The target, a GGDEF domain-containing protein from Eubacteriales (possibly one domain of it): MLMENLSIDRIKNAVESMQPFFDVVRLVDTEETTVIAFGQQGNTLEKKEPCYKMWNKEERCEHCISMQALIDECQKEKYEFRDNEVYHVLSRPVKVLDEVGKEYKVIVEIVNGVSDASLFQKFGISDVEDSSIIELIAETYRKIYEDPLTLVYNRRYLEEYLFLYRHNNKAAKKIAFIMADLKKFKDINDKMGHEMGDHVLREVATVFKKNVRKQDSVIRLGGDEFIIVLVNCTKEEIEAKIHYLHQEVNKISLELNKQKYVDVDFGYSYTECFEASKEFMGELLKKADQSMYRAKKGNDR

The starting design, an 81-residue minibinder: MERAVEAFFSFFPLPSPSTERIAERIARAVMRQRSRRSLRRAVESLGAAIERAAEEGLPGVRTLVVFLTRFVEAKLEELRR

Co-folded model of the target and the binder:
């Protein structure tokens, strides 16, 4: 919804109050691709540099969220990549009136780095006491986004932040989702107790974590289901990784009747043109699940 | 800090005002601390509040973490003087 009839003074005060607490708070004339500043007296608007210059571009951004916000007359958000960092961009169209009643349609843009490093890195350098206070906030973050049993990421991480924390402008768009589901996990719990089930989950999670790269992610969805996200892998590398993970999981001893080792069903999906959206990710997750179902049926014969 | 919270949510309102009220609480609690020791206790309490907001499924939990981080950064710089 378009915010209407703001005075220049009101929007100046709002923007300036937010600027100390976000990486960028700015006004943009998205139709002219121009950053707007406040005049010296604070009662006029002045055109400045191109808005796309911040993103190291020479022309309007191909998927400009501020233009989309203006067209749709509502707030929008997007994740953008620059120089090994992921940025969360918020865009709100507003109508500003100057003292003579002239209308300006501008965008309030708020931009923040959203990687774990950008959120917490600033204070880890200088003072032990200050670092320990920031660490409390980092602990809060981990409790929100990590699974407490296995310490891999949780479902909330996947839904909100999976690719925001791992991608930058140079990240390849090749993404693979590996779905993993422990075989006979209910039997393990029923026959060996929930403490053994928890132990198996921790051991499997450890295998997955130790065998992915820094840019990759391991997520536990709940129960006995995991997702592994691989970045910049070929289909051959994905299949080789699955084979290797399967072998490593089978090294976890399990003395449950005829099952001597932990076993996992795997399936995967991948794309060479990933979009960081819930809809696109949902489609990929469905494909990975279907892949796992087909592999499970193939193994029955 | 409070003005920043008010301005932010005026442009980016959420379906529920609960997140905004927690952000206002964060701003006020951080602003009144006069020592690193009292700030630490405030951060522990505010962190717990954010965790409960996440458990309840409130929208905008990440925004609360951002506000807490940035407000604590600003307070720590103030305390260095």
């Amino acid at each position: 919804m378009l915010m209407e009839n703001l005075s220049i003074d009101r929007i100046k005060n709002a923007v300036e109050s937010m600027q100390p607490f976000f990486d960028v708070v700015r006004l943009v004339d998205t139709e002219e691709t121009t950053v707007i500043a406040f005049g010296q007296q604070g009662n006029t608007l002045e055109k400045k540099e191109p808005c796309y210059k911040m993103w190291n571009k020479e022309e309007r951004c191909e998927h400009c969220i501020s233009m989309q916000a203006l067209i749709d007359e509502c707030q929008k958000e997007k994740y953008e990549f620059r120089d090994n960092e992921v940025y969360h961009v918020l865009s709100r169209p507003v109508k500003v009136l100057d003292e003579v009643g002239k209308e300006y349609k501008v965008i309030v843009e708020i931009v923040n780095g959203v990687s774990d490093a950008s959120l917490f890195q600033k204070f880890g350098i200088s003072d032990v006491e200050d670092s320990s206070i920031i660490e409390l906030i980092a602990e809060t973050y981990r409790k929100i986004y990590e699974d407490p049993l296995t310490l891999v990421y949780n479902r909330r991480y996947l839904e909100e932040y999976l690719f925001l924390y791992r991608h930058n402008n140079k990240a390849a768009k090749k993404i693979a989702f590996i779905m993993a589901d422990l075989k006979k996990f209910k039997d393990i719990n029923d026959k060996m107790g929930h403490e053994m089930g928890d132990h198996v989950l921790r051991e499997v999670a450890t295998v997955f974590k130790k065998n992915v790269r820094k840019q990759d992610s391991v997520i536990r969805l709940g129960g006995d289901e995991f997702i592994i996200v691989l970045v910049n892998c070929t289909k051959e590398e994905i299949e080789a990784k699955i084979h290797y993970l399967h072998q490593e999981v089978n090294k976890i001893s399990l003395e449950l009747n005829k099952q001597k080792y932990v076993d996992v069903d795997f399936g995967y999906s991948y794309t060479e043109c990933f979009e960081a959206s819930k809809e696109f990710m949902g489609e990929l997750l469905k494909k990975a699940d279907q892949s796992m179902y087909r592999a499970k049926k193939g193994n029955d014969r | 800090m409070e003005r920043a919270v008010e301005a932010f949510f005026s442009f980016f309102p959420l379906p529920s005002p609960s997140t905004e009220r927690i952000a206002e609480r964060i701003a006020r609690a951080v602003m009144r601390q006069r020592s690193r020791r009292s700030l630490r206790r405030a951060v522990e309490s505010l962190g717990a509040a954010i965790e409960r907001a996440a458990e309840e499924g409130l929208p905008g939990v990440r925004t609360l973490v951002v506000f807490l981080t940035r407000f604590v950064e600003a307070k720590l710089e103030e305390l260095r003087r």

The site joined a hydrophobic patch around the target's Phe21 and Phe22 to a helix face running from Asp130 to Tyr145. The binder's helix 1 lay on the patch, helix 3 followed the helix face, and helix 4 spanned both. Every structure and outcome here was computed, and nothing was measured in a lab. Mutations are always in the binder, and each contact names the binder's residue before its target partners.

The first mutant was A4G+R62F+R70K. Ala4 had touched the target's Phe21, Arg62 its Val114, and Arg70 both Phe21 and Asp23. Predicted affinity increased, making this the running best. Phe62, on helix 4, nestled among Val114, Leu119, Tyr141, Tyr145, Leu162 and Tyr165, while Lys70 kept the salt bridge to Asp23. That greasy pocket probably suited a ring better than a charge, though Phe62 was not tested alone.

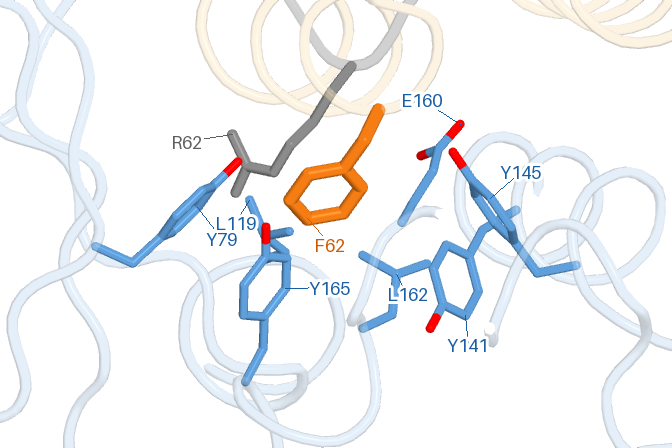
R62F near Tyr141 and Tyr145, with the old side chain gray, the new one orange and target residues blue. Only one of the repeated predictions is pictured each time, with dashes for its possible hydrogen bonds; the text counts only contacts that most of the models share.

In M31Q+V61H+K70N, Met31 had rested on the target's Phe21, Val61 on Ile144, and Lys70 on Asp23 and Asn112. The modelled interface deteriorated. His61 hydrogen-bonded to Tyr145 and Asn70 to Asn112 and Lys122, but these bonds apparently could not replace the salt bridge and Met31's packing.

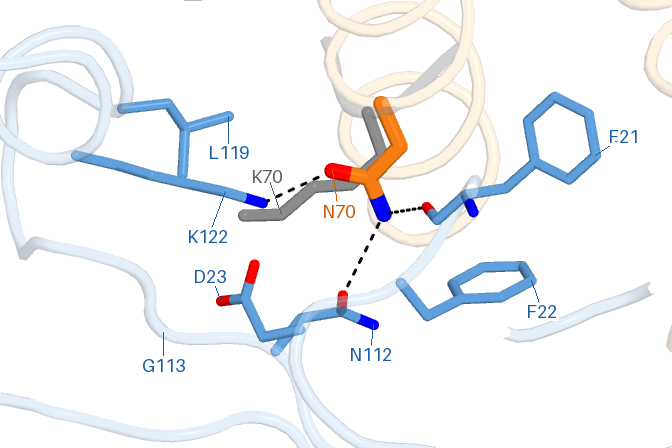
K70N beside the target's Asp23, Asn112 and Lys122.

S10V+R40S+G57I replaced two marginal contacts along with Arg40, which had hydrogen-bonded to the target's Ser132 and leaned on Ile133 and Leu136. It came out far behind in the prediction. No reliable pose emerged, so contacts cannot explain why.

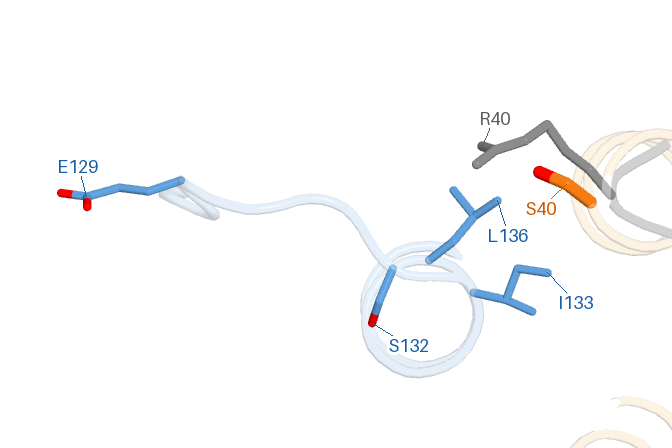
R40S near the target's Ser132, Ile133 and Leu136.

G4N+P13T+F67W changed residues that had only grazed the target, near Ser17, Gln75 and Phe22 respectively. Predicted affinity held about steady, and the running best stayed. Each newcomer engaged its neighbor more closely, but the binder's Met1 and Ala7 lost packing, perhaps cancelling the gain.

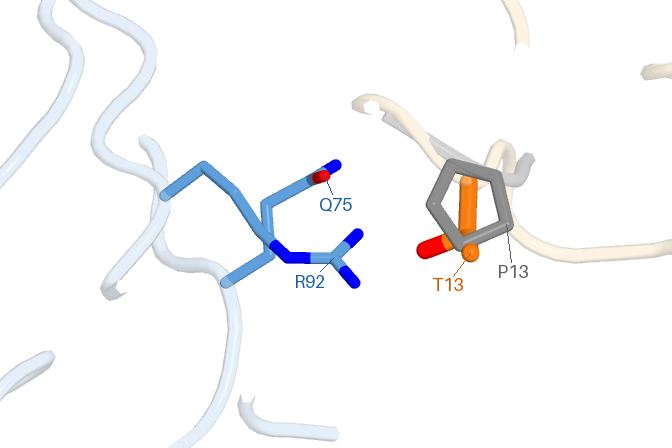
P13T beside the target's Gln75 and Arg92.

Next came A7G+L39I+K70Q. Ala7 had sat against the target's Ala14 and Met18, Leu39 against Ile133, and Lys70 against Asp23. This mutant was expected to be a weaker binder. Ile39 kept its contact, but Gly7 had no stable partner and Gln70 formed no salt bridge. Either loss could be responsible, and glycine may also have loosened helix 1.

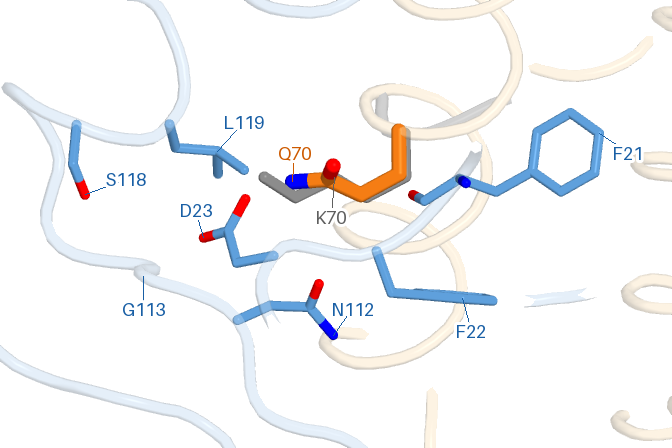
K70Q near the target's Asp23 and Asn112.

M1F+F11E+F62L altered Met1, which lay on the target's Phe21, Phe11, in a hydrophobic cluster including Leu6, Val94 and Val108, and Phe62 in its pocket. Predicted affinity decreased. Phe1 stayed on Phe21, Glu11 traded most of the cluster for a salt bridge to Arg10, and Leu62 reached less of the pocket. Reduced nonpolar burial was the likely cost.

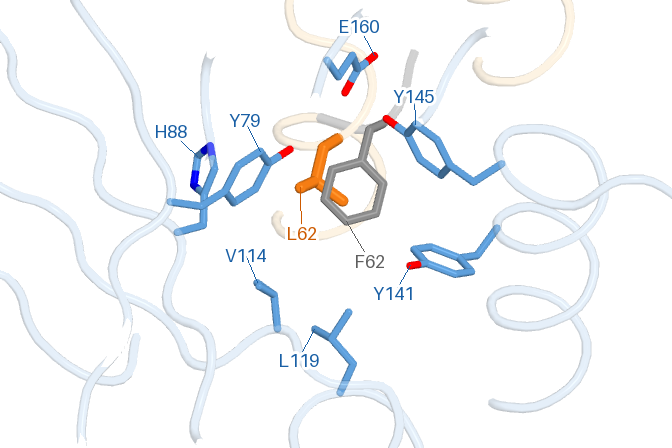
F62L among the target's Tyr79, Tyr141 and Tyr145.

F11T+V72T revisited Phe11's cluster and changed Val72, which had touched the target's Ile137. The prediction came out about level, and neither mutation was kept. Thr11 touched only Ala14, while Thr72 met Ile134 and Ile137. Despite its many neighbors, the ring at position 11 seemed dispensable.

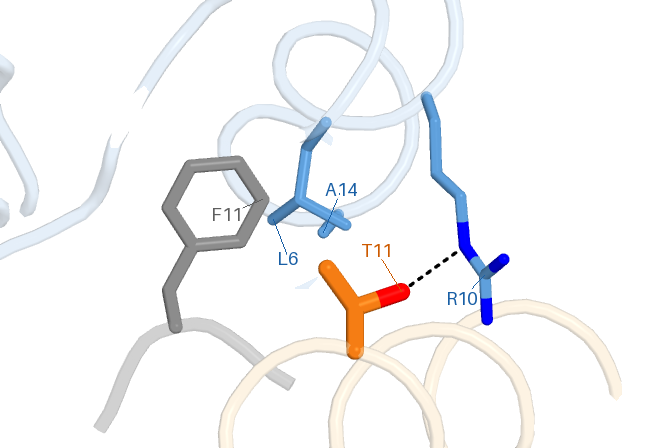
F11T near the target's Leu6, Arg10 and Ala14, with the old binder laid onto the new pose.

Before E51W+E73M+A74W, Glu51 had formed a salt bridge with the target's Lys143, Glu73 had touched Phe123, and Ala74 had touched Phe21. The modelled interface deteriorated sharply. Trp51 met Lys143 without pairing charges, Met73 moved to Ile134, and Trp74 merely brushed Pro20. The lost salt bridge and poorly accommodated bulk may both have mattered.

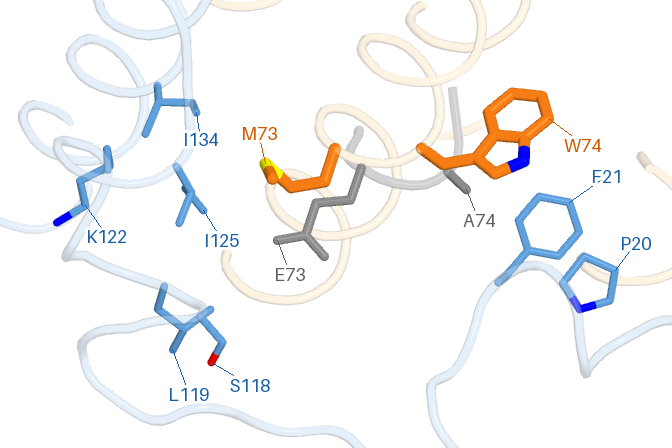
E73M and A74W near the target's Pro20, Phe21 and Ile134.

F11L+E73R again changed Phe11 in its cluster and Glu73 beside the target's Phe123. The pair was predicted to strengthen binding and joined the running best. Leu11 shed the packing but kept a backbone hydrogen bond to Arg92. Arg73 lay against Ile134 and hydrogen-bonded to the backbone of Leu119 and Gln121. Arginine's long reach and multiple donors plausibly helped, although the two mutations were not separated.

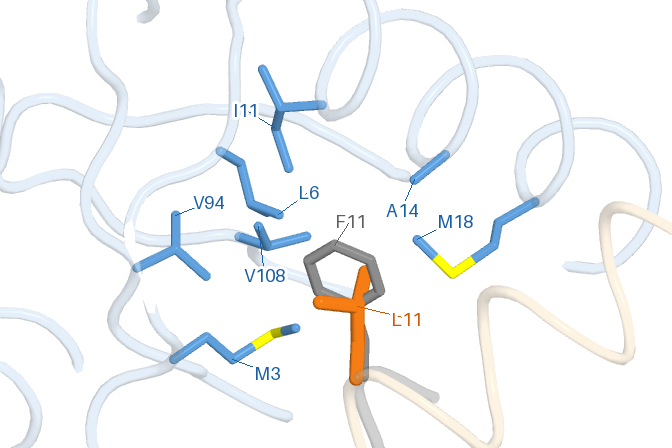
F11L among the target's Leu6, Ala14, Val94 and Val108.

G47S+V66Y+A74I enlarged Gly47, close to the target's Thr140, Val66, on Val114 and Leu119, and Ala74, on Phe21. Predicted affinity decreased steeply. Ser47 hydrogen-bonded to Thr140, Tyr66 did so to Asn112, and Ile74 stayed on Phe21, yet the binder's Phe12, Pro13 and Met31 lost contacts. Extra bulk may have pried the surfaces apart elsewhere.

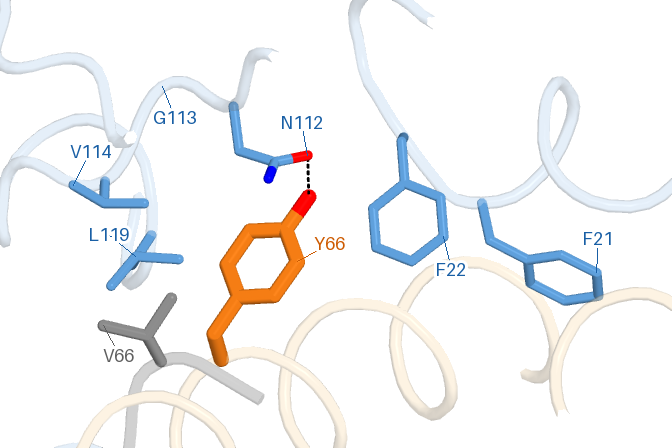
V66Y beside the target's Phe22, Asn112 and Val114.

In G4A+T69V+R73K, Gly4 had skimmed the target's Phe21 patch, Thr69 had touched Leu119, and Arg73 had bonded to the backbone nearby. The mutant came out behind in the prediction. Ala4 and Val69 added packing and Lys73 bonded to the backbone of Ser118 and Leu119, but Val5 and Met31 left Phe21. Even these conservative swaps may have disturbed the fit.

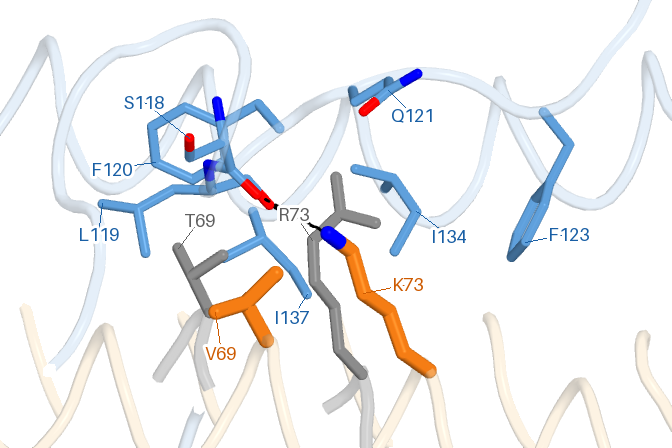
R73K and T69V near the target's Leu119, Gln121 and Ile137.

M31L+T69L+K70F replaced the residues resting on the target's Phe21, Leu119 and Asp23, respectively. It was predicted to weaken binding. Leu69 gained hydrophobic partners, but Leu31 scarcely reached Phe21, and Phe70 set a ring against Asp23. Depriving that carboxylate of its positive partner was probably costly.

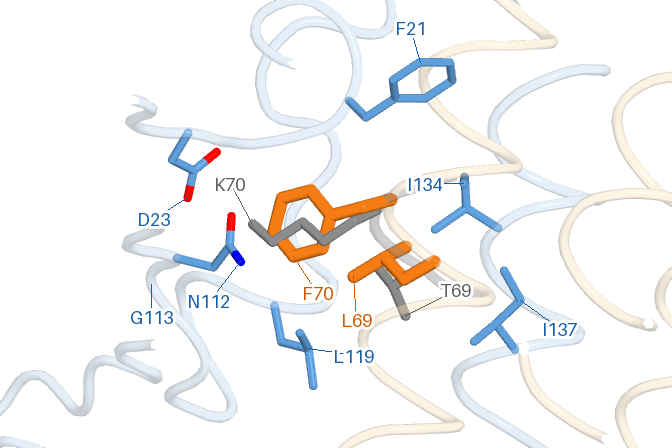
K70F and T69L near the target's Asp23, Leu119 and Ile137.

V65I+F71T+V72A lay entirely on helix 4. Val65 had hovered near the target's Phe120 and Tyr141, Phe71 had covered Phe21 and Phe22, and Val72 had met Ile137. The modelled interface deteriorated. Ile65 packed more closely, but Thr71 lost Phe22 and Ala72 hardly reached Ile137, losses that seemingly outweighed the gain.

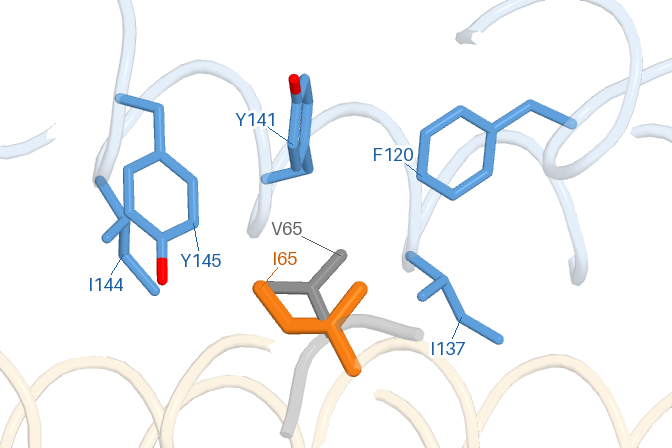
V65I among the target's Phe120, Tyr141 and Tyr145.

V72E+L76V changed Val72, on the target's Ile137, and Leu76, on Phe123, Asp130 and Ile134. This was expected to be a much weaker binder. The binder shifted position, with Glu72 pairing with Lys122, Val76 finding no lasting partner and helix 3 losing contacts. Since threonine had been tolerated at 72, a full charge on this hydrophobic face is a likelier culprit than polarity alone, though shortening Leu76 may have contributed.

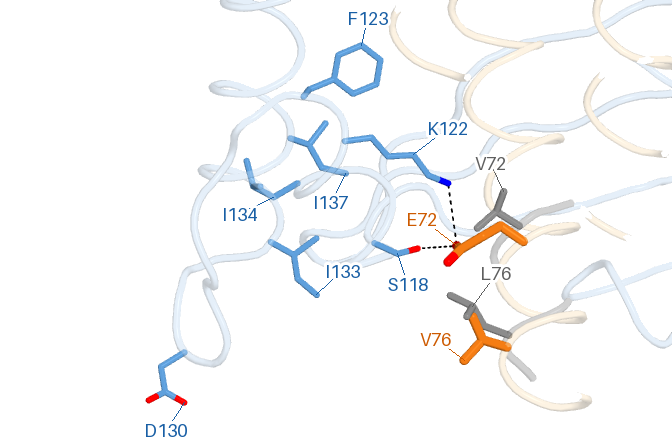
L76V and V72E near the target's Lys122, Ile134 and Ile137.

In R36I+R40K+F62L, Arg36 had paired with the target's Asp130, Arg40 had bonded to Ser132, and Phe62 had filled its pocket. Predicted affinity decreased. Ile36 lost the salt bridge, Lys40 packed without the hydrogen bond, and Leu62 again missed Val114, Leu119 and Leu162. Any of these could explain the decline.

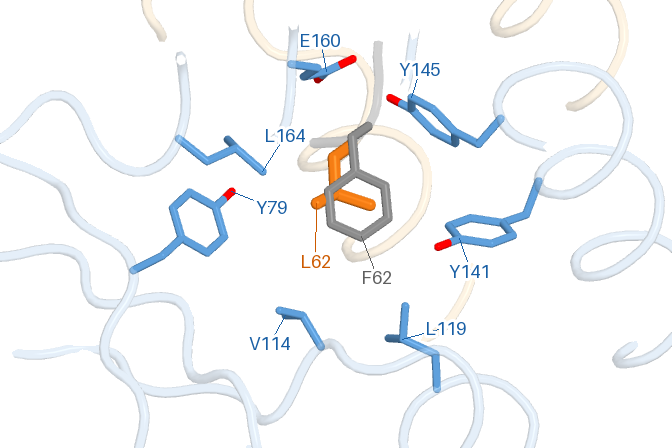
F62L beside the target's Val114, Leu119 and Tyr141.

The best design overall carried A4G+F11L+R62F+R70K+E73R and came out ahead of the start, with a confidently predicted interface: MERGVEAFFSLFPLPSPSTERIAERIARAVMRQRSRRSLRRAVESLGAAIERAAEEGLPGVFTLVVFLTKFVRAKLEELRR

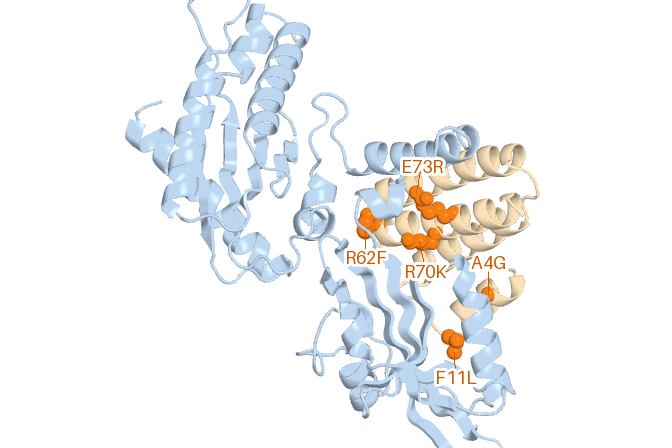
The final complex, with the target pale blue, the binder pale orange and side chains that differ from the start as orange spheres.

Because mutations came in groups, the preference at each position remains an inference. The predictions favor a hydrophobic face on the binder's helix 4: phenylalanine at 62 for the target's Tyr141 and Tyr145 pocket, a ring at 71 over Phe21 and Phe22, valine or threonine at 72, and leucine at 76. The binder's Phe8 and Phe12 also packed extensively but were never varied, while position 11 accepted smaller, uncharged side chains.

Around that core, the predictions favor matched polar partners: a positive charge at 70 for the target's Asp23, arginine at 73 for the backbone of Leu119 and Gln121, and, on helix 3, Arg36, Arg40 and Glu51 for Asp130, Ser132 and Lys143. They argue against a neutral residue at 70, a negative charge at 72, leucine in place of the ring at 62, and added bulk at 66 or 74, even when the change brings new contacts of its own.